# A nanobody against a bacterial toxin, substitution by substitution

A glutamate on a helix of the target, a bacterial toxin, met the starting nanobody in three different ways: through a hydrogen bond, a salt bridge and contact with an aromatic ring. More acidic residues lay beside it, and the site extended over neighbouring loops and strands to a helix near the toxin's C-terminus.

Target sequence: MTRIIVKELIWDRVNLEHIKKHNVSKEEAEEAKNFILHWKTHTKRYLVVSRVGSRLISMVLNRKSTGKYYPVTARDSGKNERRRAYDKEKKQNS

Starting nanobody: QVQLVETGGGLVQPGGSLRLSCTASGFNVIYSSMYWVRQAPGKGLEWLSEINANRGITSYADSVKGRFTISRDNAKNTLYLQMNSLQPDDTAVYFCAKKDFDSSRGGKPYFYWGQGTQVTVSS

The predicted pose of the binder on its target:
Amino acid sequence: MTRIIVKELIWDRVNLEHIKKHNVSKEEAEEAKNFILHWKTHTKRYLVVSRVGSRLISMVLNRKSTGKYYPVTARDSGKNERRRAYDKEKKQNS
Amino acid sequence: QVQLVETGGGLVQPGGSLRLSCTASGFNVIYSSMYWVRQAPGKGLEWLSEINANRGITSYADSVKGRFTISRDNAKNTLYLQMNSLQPDDTAVYFCAKKDFDSSRGGKPYFYWGQGTQVTVSS
Repeated sequence: MTRIIVKELIWDRVNLEHIKKHNVSKEEAEEAKNFILHWKTHTKRYLVVSRVGSRLISMVLNRKSTGKYYPVTARDSGKNERRRAYDKEKKQNS
Repeated sequence: QVQLVETGGGLVQPGGSLRLSCTASGFNVIYSSMYWVRQAPGKGLEWLSEINANRGITSYADSVKGRFTISRDNAKNTLYLQMNSLQPDDTAVYFCAKKDFDSSRGGKPYFYWGQGTQVTVSS
């Protein structure tokens, strides 16, 4: 299992506007770095899924340096992402 | 029906130790950022420690770093604060807090609070 630690999210005007289009605030995205699921999608690129309040948020991260990640997007999780997250949460809540 | 219930407070002599517990219900402590906060008599809130959701990365205020340790037990759904080398200045009501987000108001953060537990350090 590949483990990553997101210490800092790197923000600019572009990615802040992008997540706003998905109704995700900067504050919600900052919470989302504390994910329940993650996997590597490409070199230095990861998808994370996080419980943020009542939402499940999926966030795509590009690794810029150790502990520093650029959020490419953040959005409500899709059906498969949600199902995997619910299964993970059920096991940890039982 | 998020609930947080703090226990473990009491009277202790200077240099002593106490372990506070915060039992949570209505959510899983591993998926929320959790906090210990205290309020000394006649003072404002002092945010002492944080343990992040999932990863469990911890941080501390300078006033307690090295003496206090935040931790959690996921099986018991409980947050802890181990307090060592207690001083009279540590006398306060201690609260645990859970961060949440108001999705109806653009994802604004807010906190659930427990009732608090009194810690008194006196000779």

All structures and outcomes described here were computed, and none was measured in an experiment. Residues are numbered sequentially along each chain, without an antibody numbering scheme.

That glutamate was Glu31, and its partners on the binder were Ser33 in CDR1 and Lys99 and Phe101 in CDR3. The binder's CDR2 lay along target Asn34, Phe35 and Ile36, while the earlier part of CDR1 reached target Glu89, Gln92 and Asn93. In each round, a script made substitutions in the best design so far.

## Round 1: N28I and S33R

In terms of predicted binding, N28I with S33R was neither a gain nor a loss, so the starting design stayed. Binder Asn28 had hydrogen-bonded to target Asn93, whereas isoleucine could only rest against it.

Arg33 replaced the serine's hydrogen bond to target Glu31 with a salt bridge, but binder Lys99 lost its own bridge to that glutamate. One positive partner may simply have displaced another. Binder Tyr31 also lost a hydrogen bond to target Gln92, and binder Asn54 came away from target Phe35.

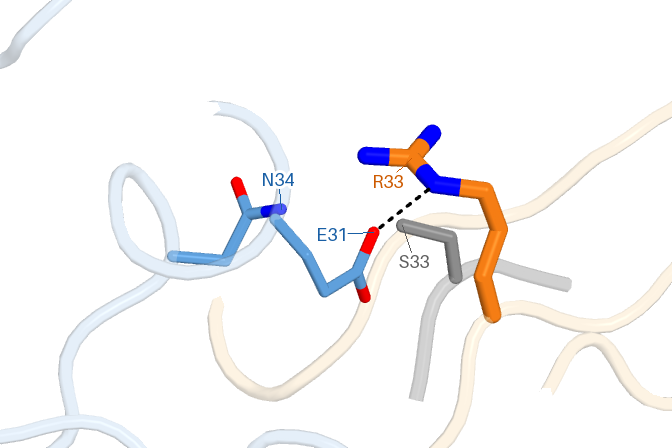
S33R beside target Glu31 and Asn34, with the old side chain in gray, the new one in orange and target residues in blue. Here and below, any dashes link polar atoms that lie close in one sampled model; the discussion ignores those that don't recur across predictions.

## Round 2: N52T and R55Q

Predicted binding improved under N52T and R55Q, and both were carried forward. Thr52 lay against target Asn34, as the asparagine had. Binder Arg55 had hydrogen-bonded to the backbone of target Ile4, but its positive charge sat close to that of target Arg3. Gln55 kept the contact with target Phe35 and bonded to the backbone of target Lys33 instead.

Glutamine donates hydrogen bonds without carrying a charge, so relief of repulsion is a plausible explanation, although the two substitutions were not tested separately.

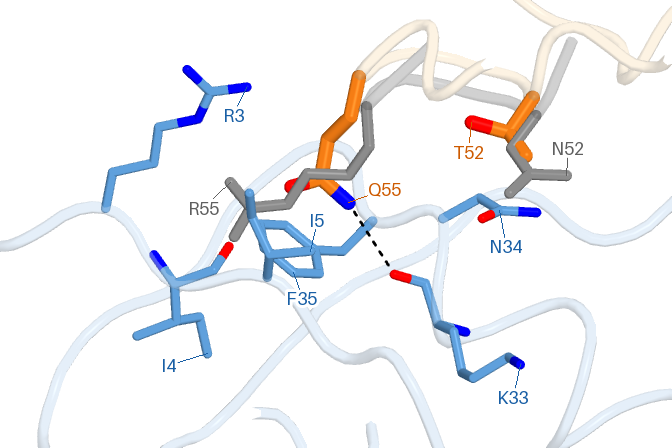
R55Q and N52T, with target Arg3, Ile4, Lys33, Asn34 and Phe35.

## Round 3: S33K

With S33K, the binder's affinity was predicted to fall, and serine was retained. Lysine might seem a natural partner for target Glu31, yet it only grazed the residue to which serine had hydrogen-bonded. Binder Lys99 lost its salt bridge there, and binder Gln55 lost its bond to the backbone of target Lys33. The added charge appeared to disturb an existing pairing without replacing it.

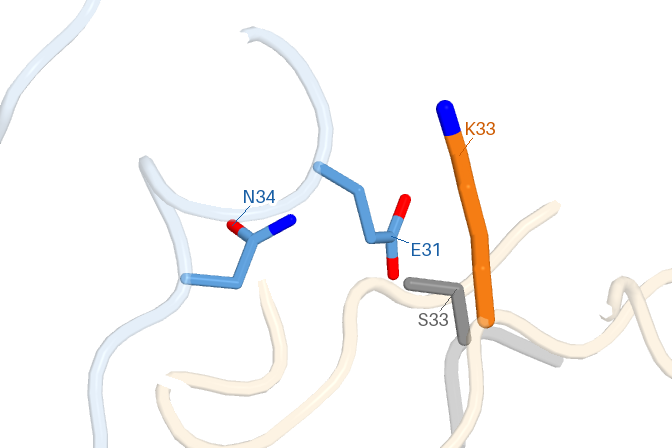
S33K near target Glu31 and Asn34.

## Round 4: I30L and S33M

When the binder took on I30L and S33M, the result was a large loss of predicted binding, and neither was kept. Leu30 made fuller contact with target Gln92 than isoleucine had. Met33, lacking serine's hydroxyl, gave up the hydrogen bond to target Glu31 and only brushed that residue and Asn34.

The binder's Asn54 and Gln55 switched backbone partners, and its Tyr31 lost a bond to the backbone of target Glu89. Such scattered changes suggest that the whole interface shifted.

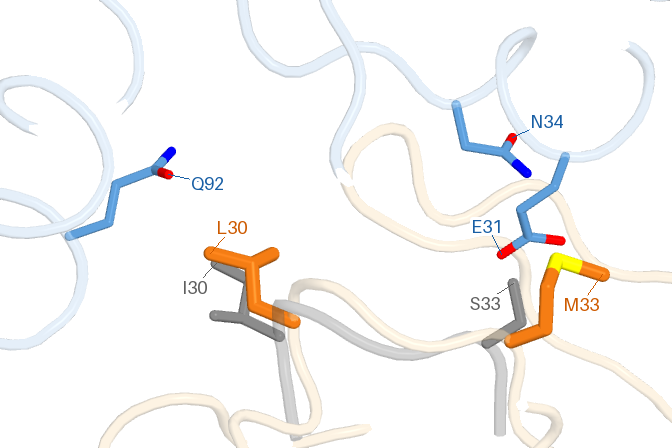
S33M and I30L, with target Glu31, Asn34 and Gln92.

## Round 5: F101N

The computed verdict on F101N was strongly detrimental, and the variant was dropped. Binder Phe101 had nestled against target Glu27, Glu28, Glu31 and Val52. Glutamates are charged at their tips, but their methylene groups can join a valine in forming a nonpolar surface, which a small polar amide would probably cover poorly. The variant could not be placed reliably on the target, so its contacts were unknown.

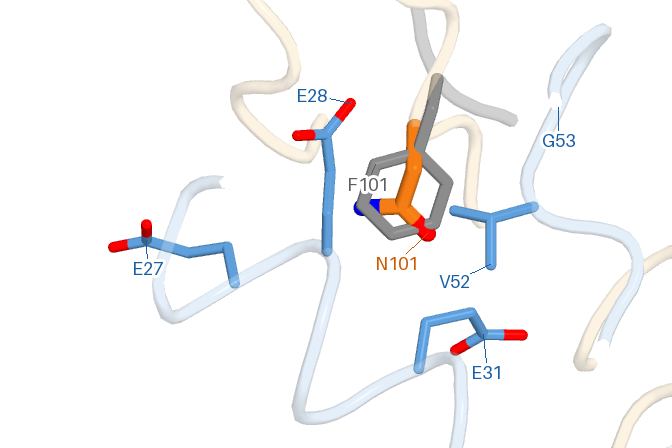
F101N among target Glu27, Glu28, Glu31 and Val52.

## Round 6: F101L

In terms of predicted binding, F101L was a large step backward from the best design so far, and phenylalanine stayed. Again, no dependable arrangement of the complex emerged. Because leucine is also hydrophobic, a nonpolar side chain alone seemed insufficient. The surface around target Val52 may need the reach and flat face of a ring.

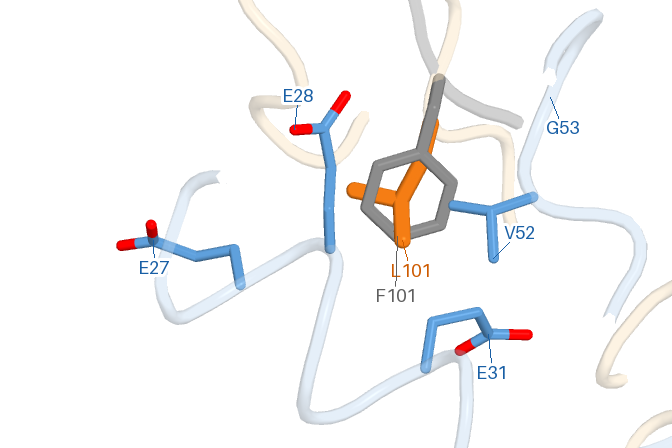
F101L among target Glu27, Glu28, Glu31 and Val52.

## Round 7: S33R and Q55H

Modelled binding was essentially preserved under S33R and Q55H, leaving the best design so far unchanged. As in round 1, Arg33 formed a salt bridge with target Glu31 while binder Lys99 lost its own. His55 lay against target Asn34 and Phe35, and bonded to the backbone of Phe35 where glutamine had used that of Lys33. Both sites exchanged like for like, which may explain the even outcome.

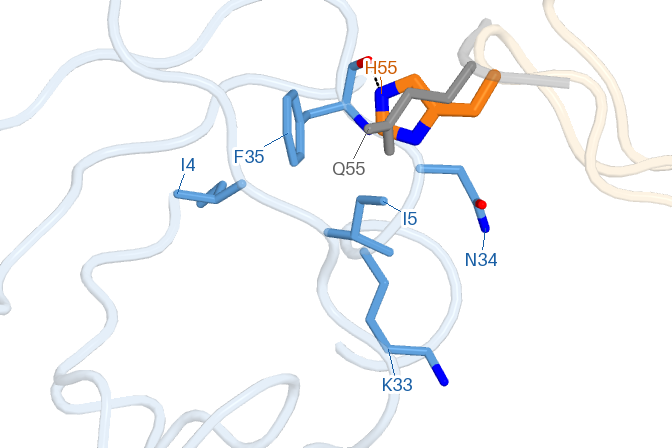
Q55H beside target Lys33, Asn34 and Phe35.

## Round 8: F101G

With F101G, affinity was expected to fall sharply, and the substitution was rejected. Glycine left no side chain to cover target Val52 and the nearby glutamates, and the binder's position became uncertain. The missing ring was the likely cause, perhaps compounded by a more flexible CDR3.

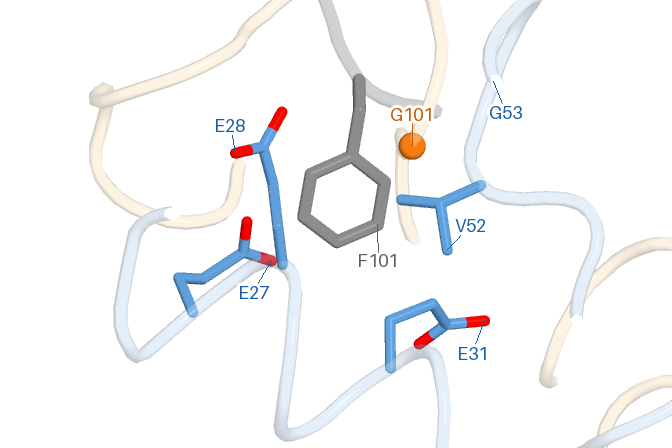
F101G, with target Glu27, Glu28, Glu31 and Val52.

## Round 9: I30T and G107L

Giving the binder I30T and G107L brought a large loss of predicted binding, so both were discarded. Ile30 had touched target Gln92 lightly, and threonine made no consistent contact. The backbone of Gly107 had hydrogen-bonded to target Ser25, whereas Leu107 leaned on target Glu28.

Farther away, binder Ser33, Thr52 and Gln55 lost interactions with target Glu31, Asn34 and Lys33, respectively. Bulk at position 107 may have nudged the binder out of place, though I30T could have contributed.

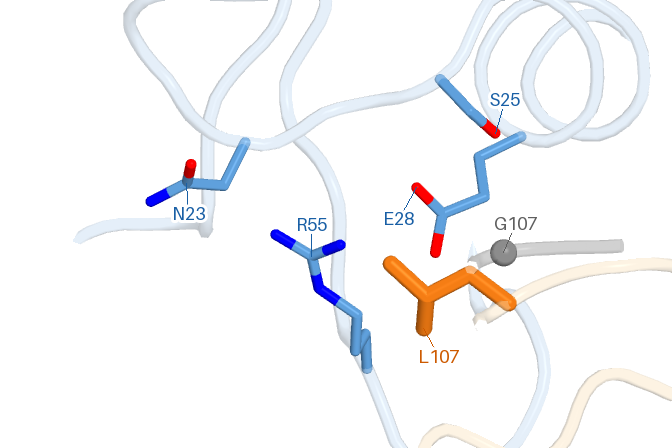
G107L near target Asn23, Ser25, Glu28 and Arg55.

## Round 10: N28Y and G106P

The computed verdict on N28Y with G106P was beneficial, and this became the best design so far. Both positions turned glancing contacts into fuller ones: Tyr28 lay against target Asn93, and Pro106 against target Val24 and Ser25.

Binder Gly107 lost its bond to Ser25, but binder Arg105 gained a salt bridge with target Asp76 and settled against the target's Arg55, despite their like charges. Proline restricts the backbone and may have held CDR3 in a useful shape, although this round could not divide the credit.

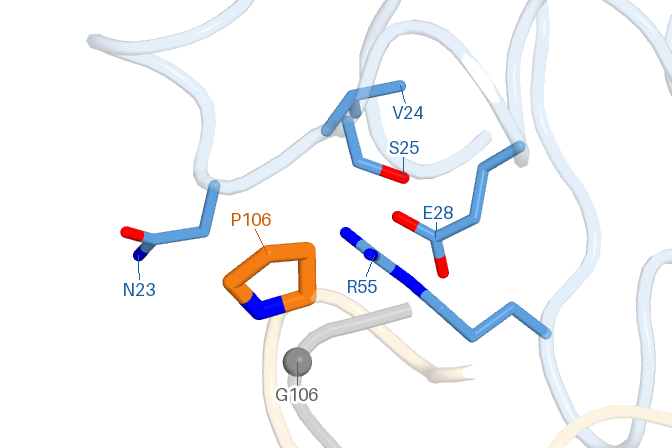
G106P near target Val24, Ser25 and Arg55, with the old binder laid onto the new pose.

## Round 11: Q55W

For predicted binding, Q55W was a step backward, and glutamine remained. In the best design so far, Gln55 simply rested on target Phe35. Tryptophan kept that contact, bonded to the Phe35 backbone and reached target Arg3. These added contacts did not explain the loss, a reminder that a busier interface need not be a better one.

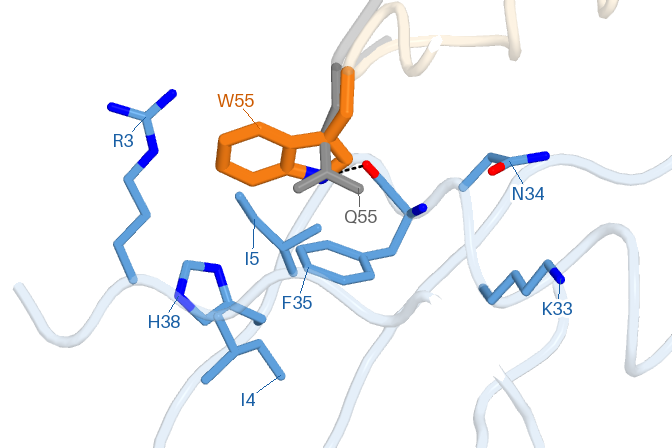
Q55W beside target Arg3, Lys33, Asn34 and Phe35.

## Round 12: N54I

Predicted binding was impaired under N54I, which was not kept. Binder Asn54 had hydrogen-bonded to the backbone of target Asn34 while fitting against Phe35 and Ile36. Isoleucine, whose side chain cannot hydrogen-bond, touched only Asn34. Binder Thr52 also lost contact with that residue, and binder Tyr31 with target Glu89. The amide probably helped to hold CDR2 in register with the target loop.

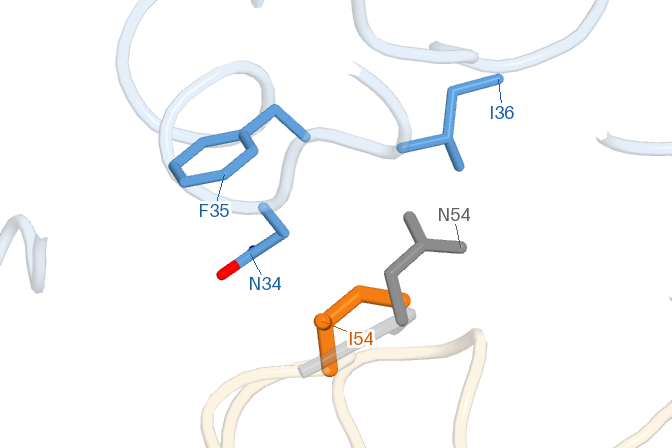
N54I against target Asn34, Phe35 and Ile36.

## Round 13: K99S and G107Y

With K99S and G107Y, affinity was predicted to drop steeply, and the pair was rejected. Binder Lys99 had supplied the salt bridge to target Glu31, and the backbone of Gly107 had by now bonded to target Glu28. The variant gave no trustworthy complex to inspect. Losing the charge, crowding the loop with a ring, or both could have been responsible.

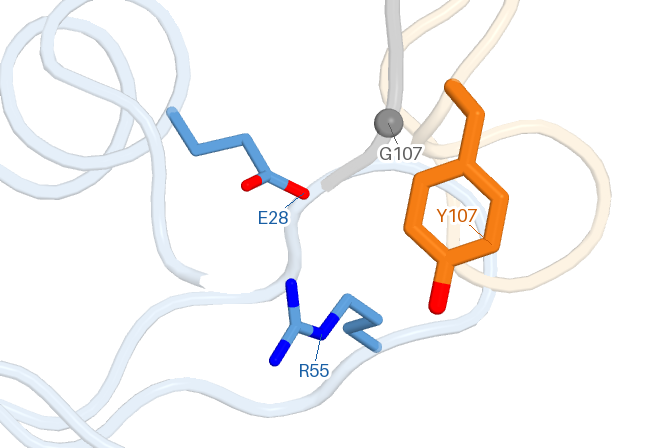
G107Y near target Glu28 and Arg55, with the variant laid onto the earlier design's pose.

## Round 14: Y31F and G107T

Taking on Y31F and G107T led to a loss of modelled binding, and neither was carried forward. Binder Tyr31 had hydrogen-bonded to target Gln92 and the backbone of Glu89. Phenylalanine, lacking the hydroxyl, touched both but bonded to neither, and no longer reached target Asn93.

Thr107 traded glycine's backbone bond to target Glu28 for simple contact. Binder Pro106 left target Val24 and Ser25, and binder Arg105 switched from target Asp76 to Glu28. Either set of changes might have outweighed a new bond from binder Tyr28 to Asn93.

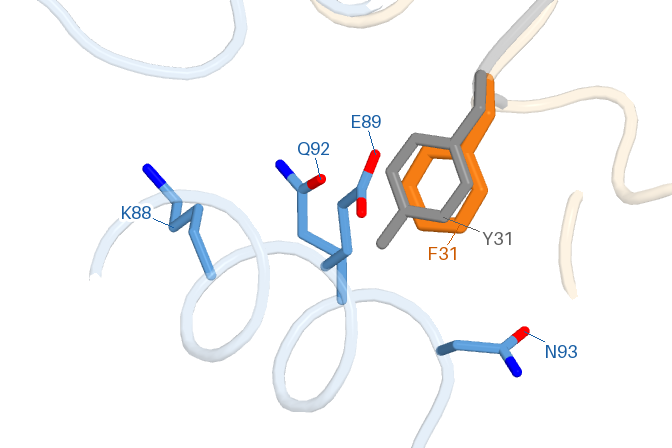
Y31F beside target Lys88, Glu89, Gln92 and Asn93.

## Round 15: I57E and P106G

The prediction for I57E with P106G was detrimental, so the best design so far stood. Glu57 made closer contact with target Ile5 than isoleucine had. Gly106, however, lost proline's fit against target Val24 and Ser25, and binder Arg105 left target Asp76 and Arg55, while binder Gly107 regained its bond to Ser25. This reversal of round 10 supported the idea that proline organised the loop, though a cost from Glu57 could not be excluded.

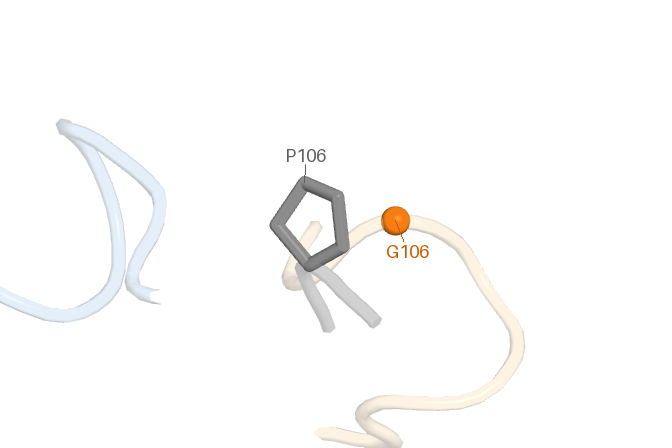
P106G, with the old binder laid onto the new pose and no target residue near enough to draw.

## Round 16: S33R and Q55R

In terms of computed binding, S33R with Q55R was a major step backward and was set aside. Arg33 again took over target Glu31, and binder Lys99 turned to target Glu27. Binder Arg55 bonded to the backbone of target Ile4, but both it and binder Asn54 were out of contact with target Phe35.

Since S33R had been tolerated in two other pairings, suspicion falls on the arginine at position 55, which had originally sat near target Arg3. The background had also changed, however, so this remains an inference.

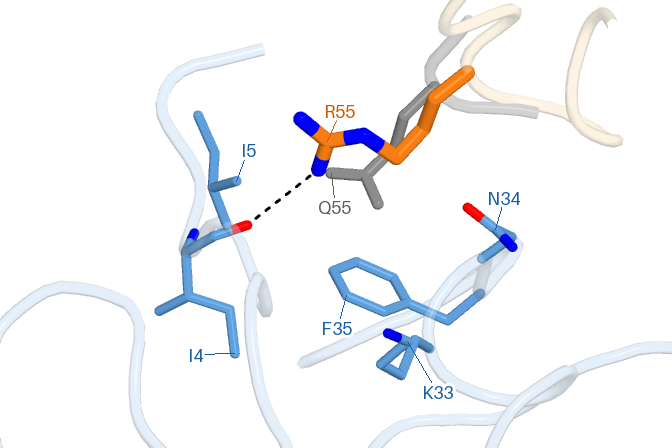
Q55R near target Ile4, Lys33, Asn34 and Phe35.

## Round 17: Y28F and F101W

Binding was predicted to weaken under Y28F and F101W, and both were dropped. Phe28 lay against target Asn93, as tyrosine had. Trp101 kept all of phenylalanine's partners and added target Gly53. The contacts offered no clear cause; the larger ring may have fitted less comfortably, or the hydroxyl at position 28 may have mattered.

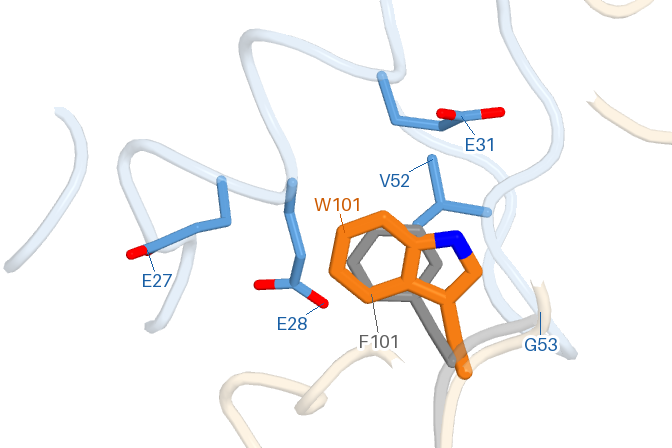
F101W among target Glu27, Glu28, Glu31, Val52 and Gly53.

## Round 18: I30T and T52I

With I30T and T52I, expected affinity fell a long way, and the variant was discarded. Thr30 lost the light touch on target Gln92, Ile52 still met target Asn34, and binder Tyr31 lost its bond to the backbone of target Glu89. These modest changes hardly accounted for so large a drop. Both variants containing I30T fared badly, but neither isolated it.

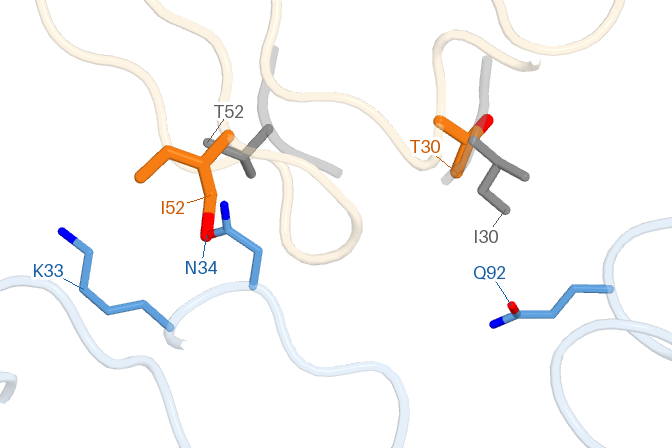
T52I and I30T, with target Lys33, Asn34 and Gln92.

## Round 19: Y31H

When the binder took on Y31H, the result was an improvement in predicted binding, and the substitution was kept. Histidine gave up tyrosine's hydrogen bonds to target Gln92 and the Glu89 backbone, but stayed against Glu89 and formed a new bond to target Asn93. A smaller ring that could still hydrogen-bond, unlike the phenylalanine of round 14, may have suited this polar helix better.

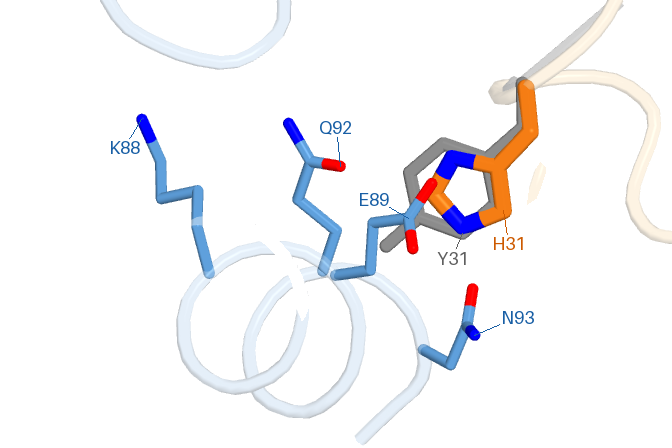
Y31H beside target Lys88, Glu89, Gln92 and Asn93.

## The final design: N28Y, Y31H, N52T, R55Q and G106P

The design from round 19 was the best overall. It was predicted to bind far better than the starting nanobody, and its interface was modelled with confidence.

Final sequence: QVQLVETGGGLVQPGGSLRLSCTASGFYVIHSSMYWVRQAPGKGLEWLSEITANQGITSYADSVKGRFTISRDNAKNTLYLQMNSLQPDDTAVYFCAKKDFDSSRPGKPYFYWGQGTQVTVSS

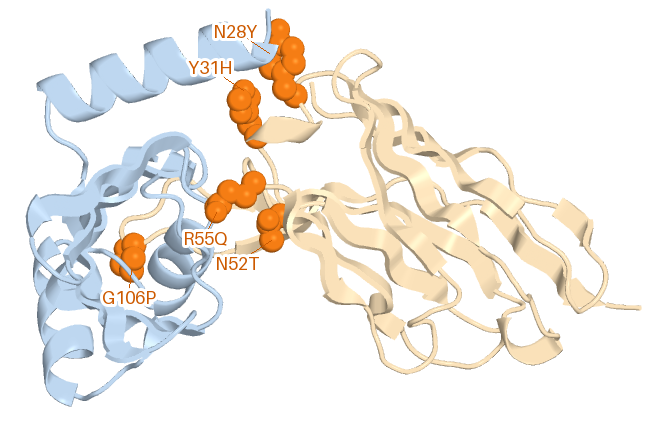
The whole final complex, with the target in pale blue, the binder in pale orange and side chains that differ from the start as orange spheres.

## What this target wants from a binder

At the target's acidic helix, the predictions favored phenylalanine at binder position 101, with small, polar Ser33 and positive Lys99 sharing target Glu31. Smaller residues at 101 were very costly, and no variant with a longer side chain at 33 brought a gain. Further along CDR3, the preferred design had Pro106 against target Val24 and Ser25, Arg105 paired with target Asp76, and glycine at 107. Every variant that replaced this glycine did worse, although each carried a second substitution.

Along target Lys33 to Ile36, the predictions favored neutral, polar binder residues: Thr52, with Asn54 and Gln55 offering hydrogen bonds to the target backbone. They argued against isoleucine at 54, tryptophan at 55 and probably arginine at 55 as well. At the target's C-terminal helix, they favored histidine at binder position 31, alongside Tyr28 and Ile30. Across the site, extra bulk or charge was generally disfavored when it came at the expense of existing hydrogen bonds and salt bridges.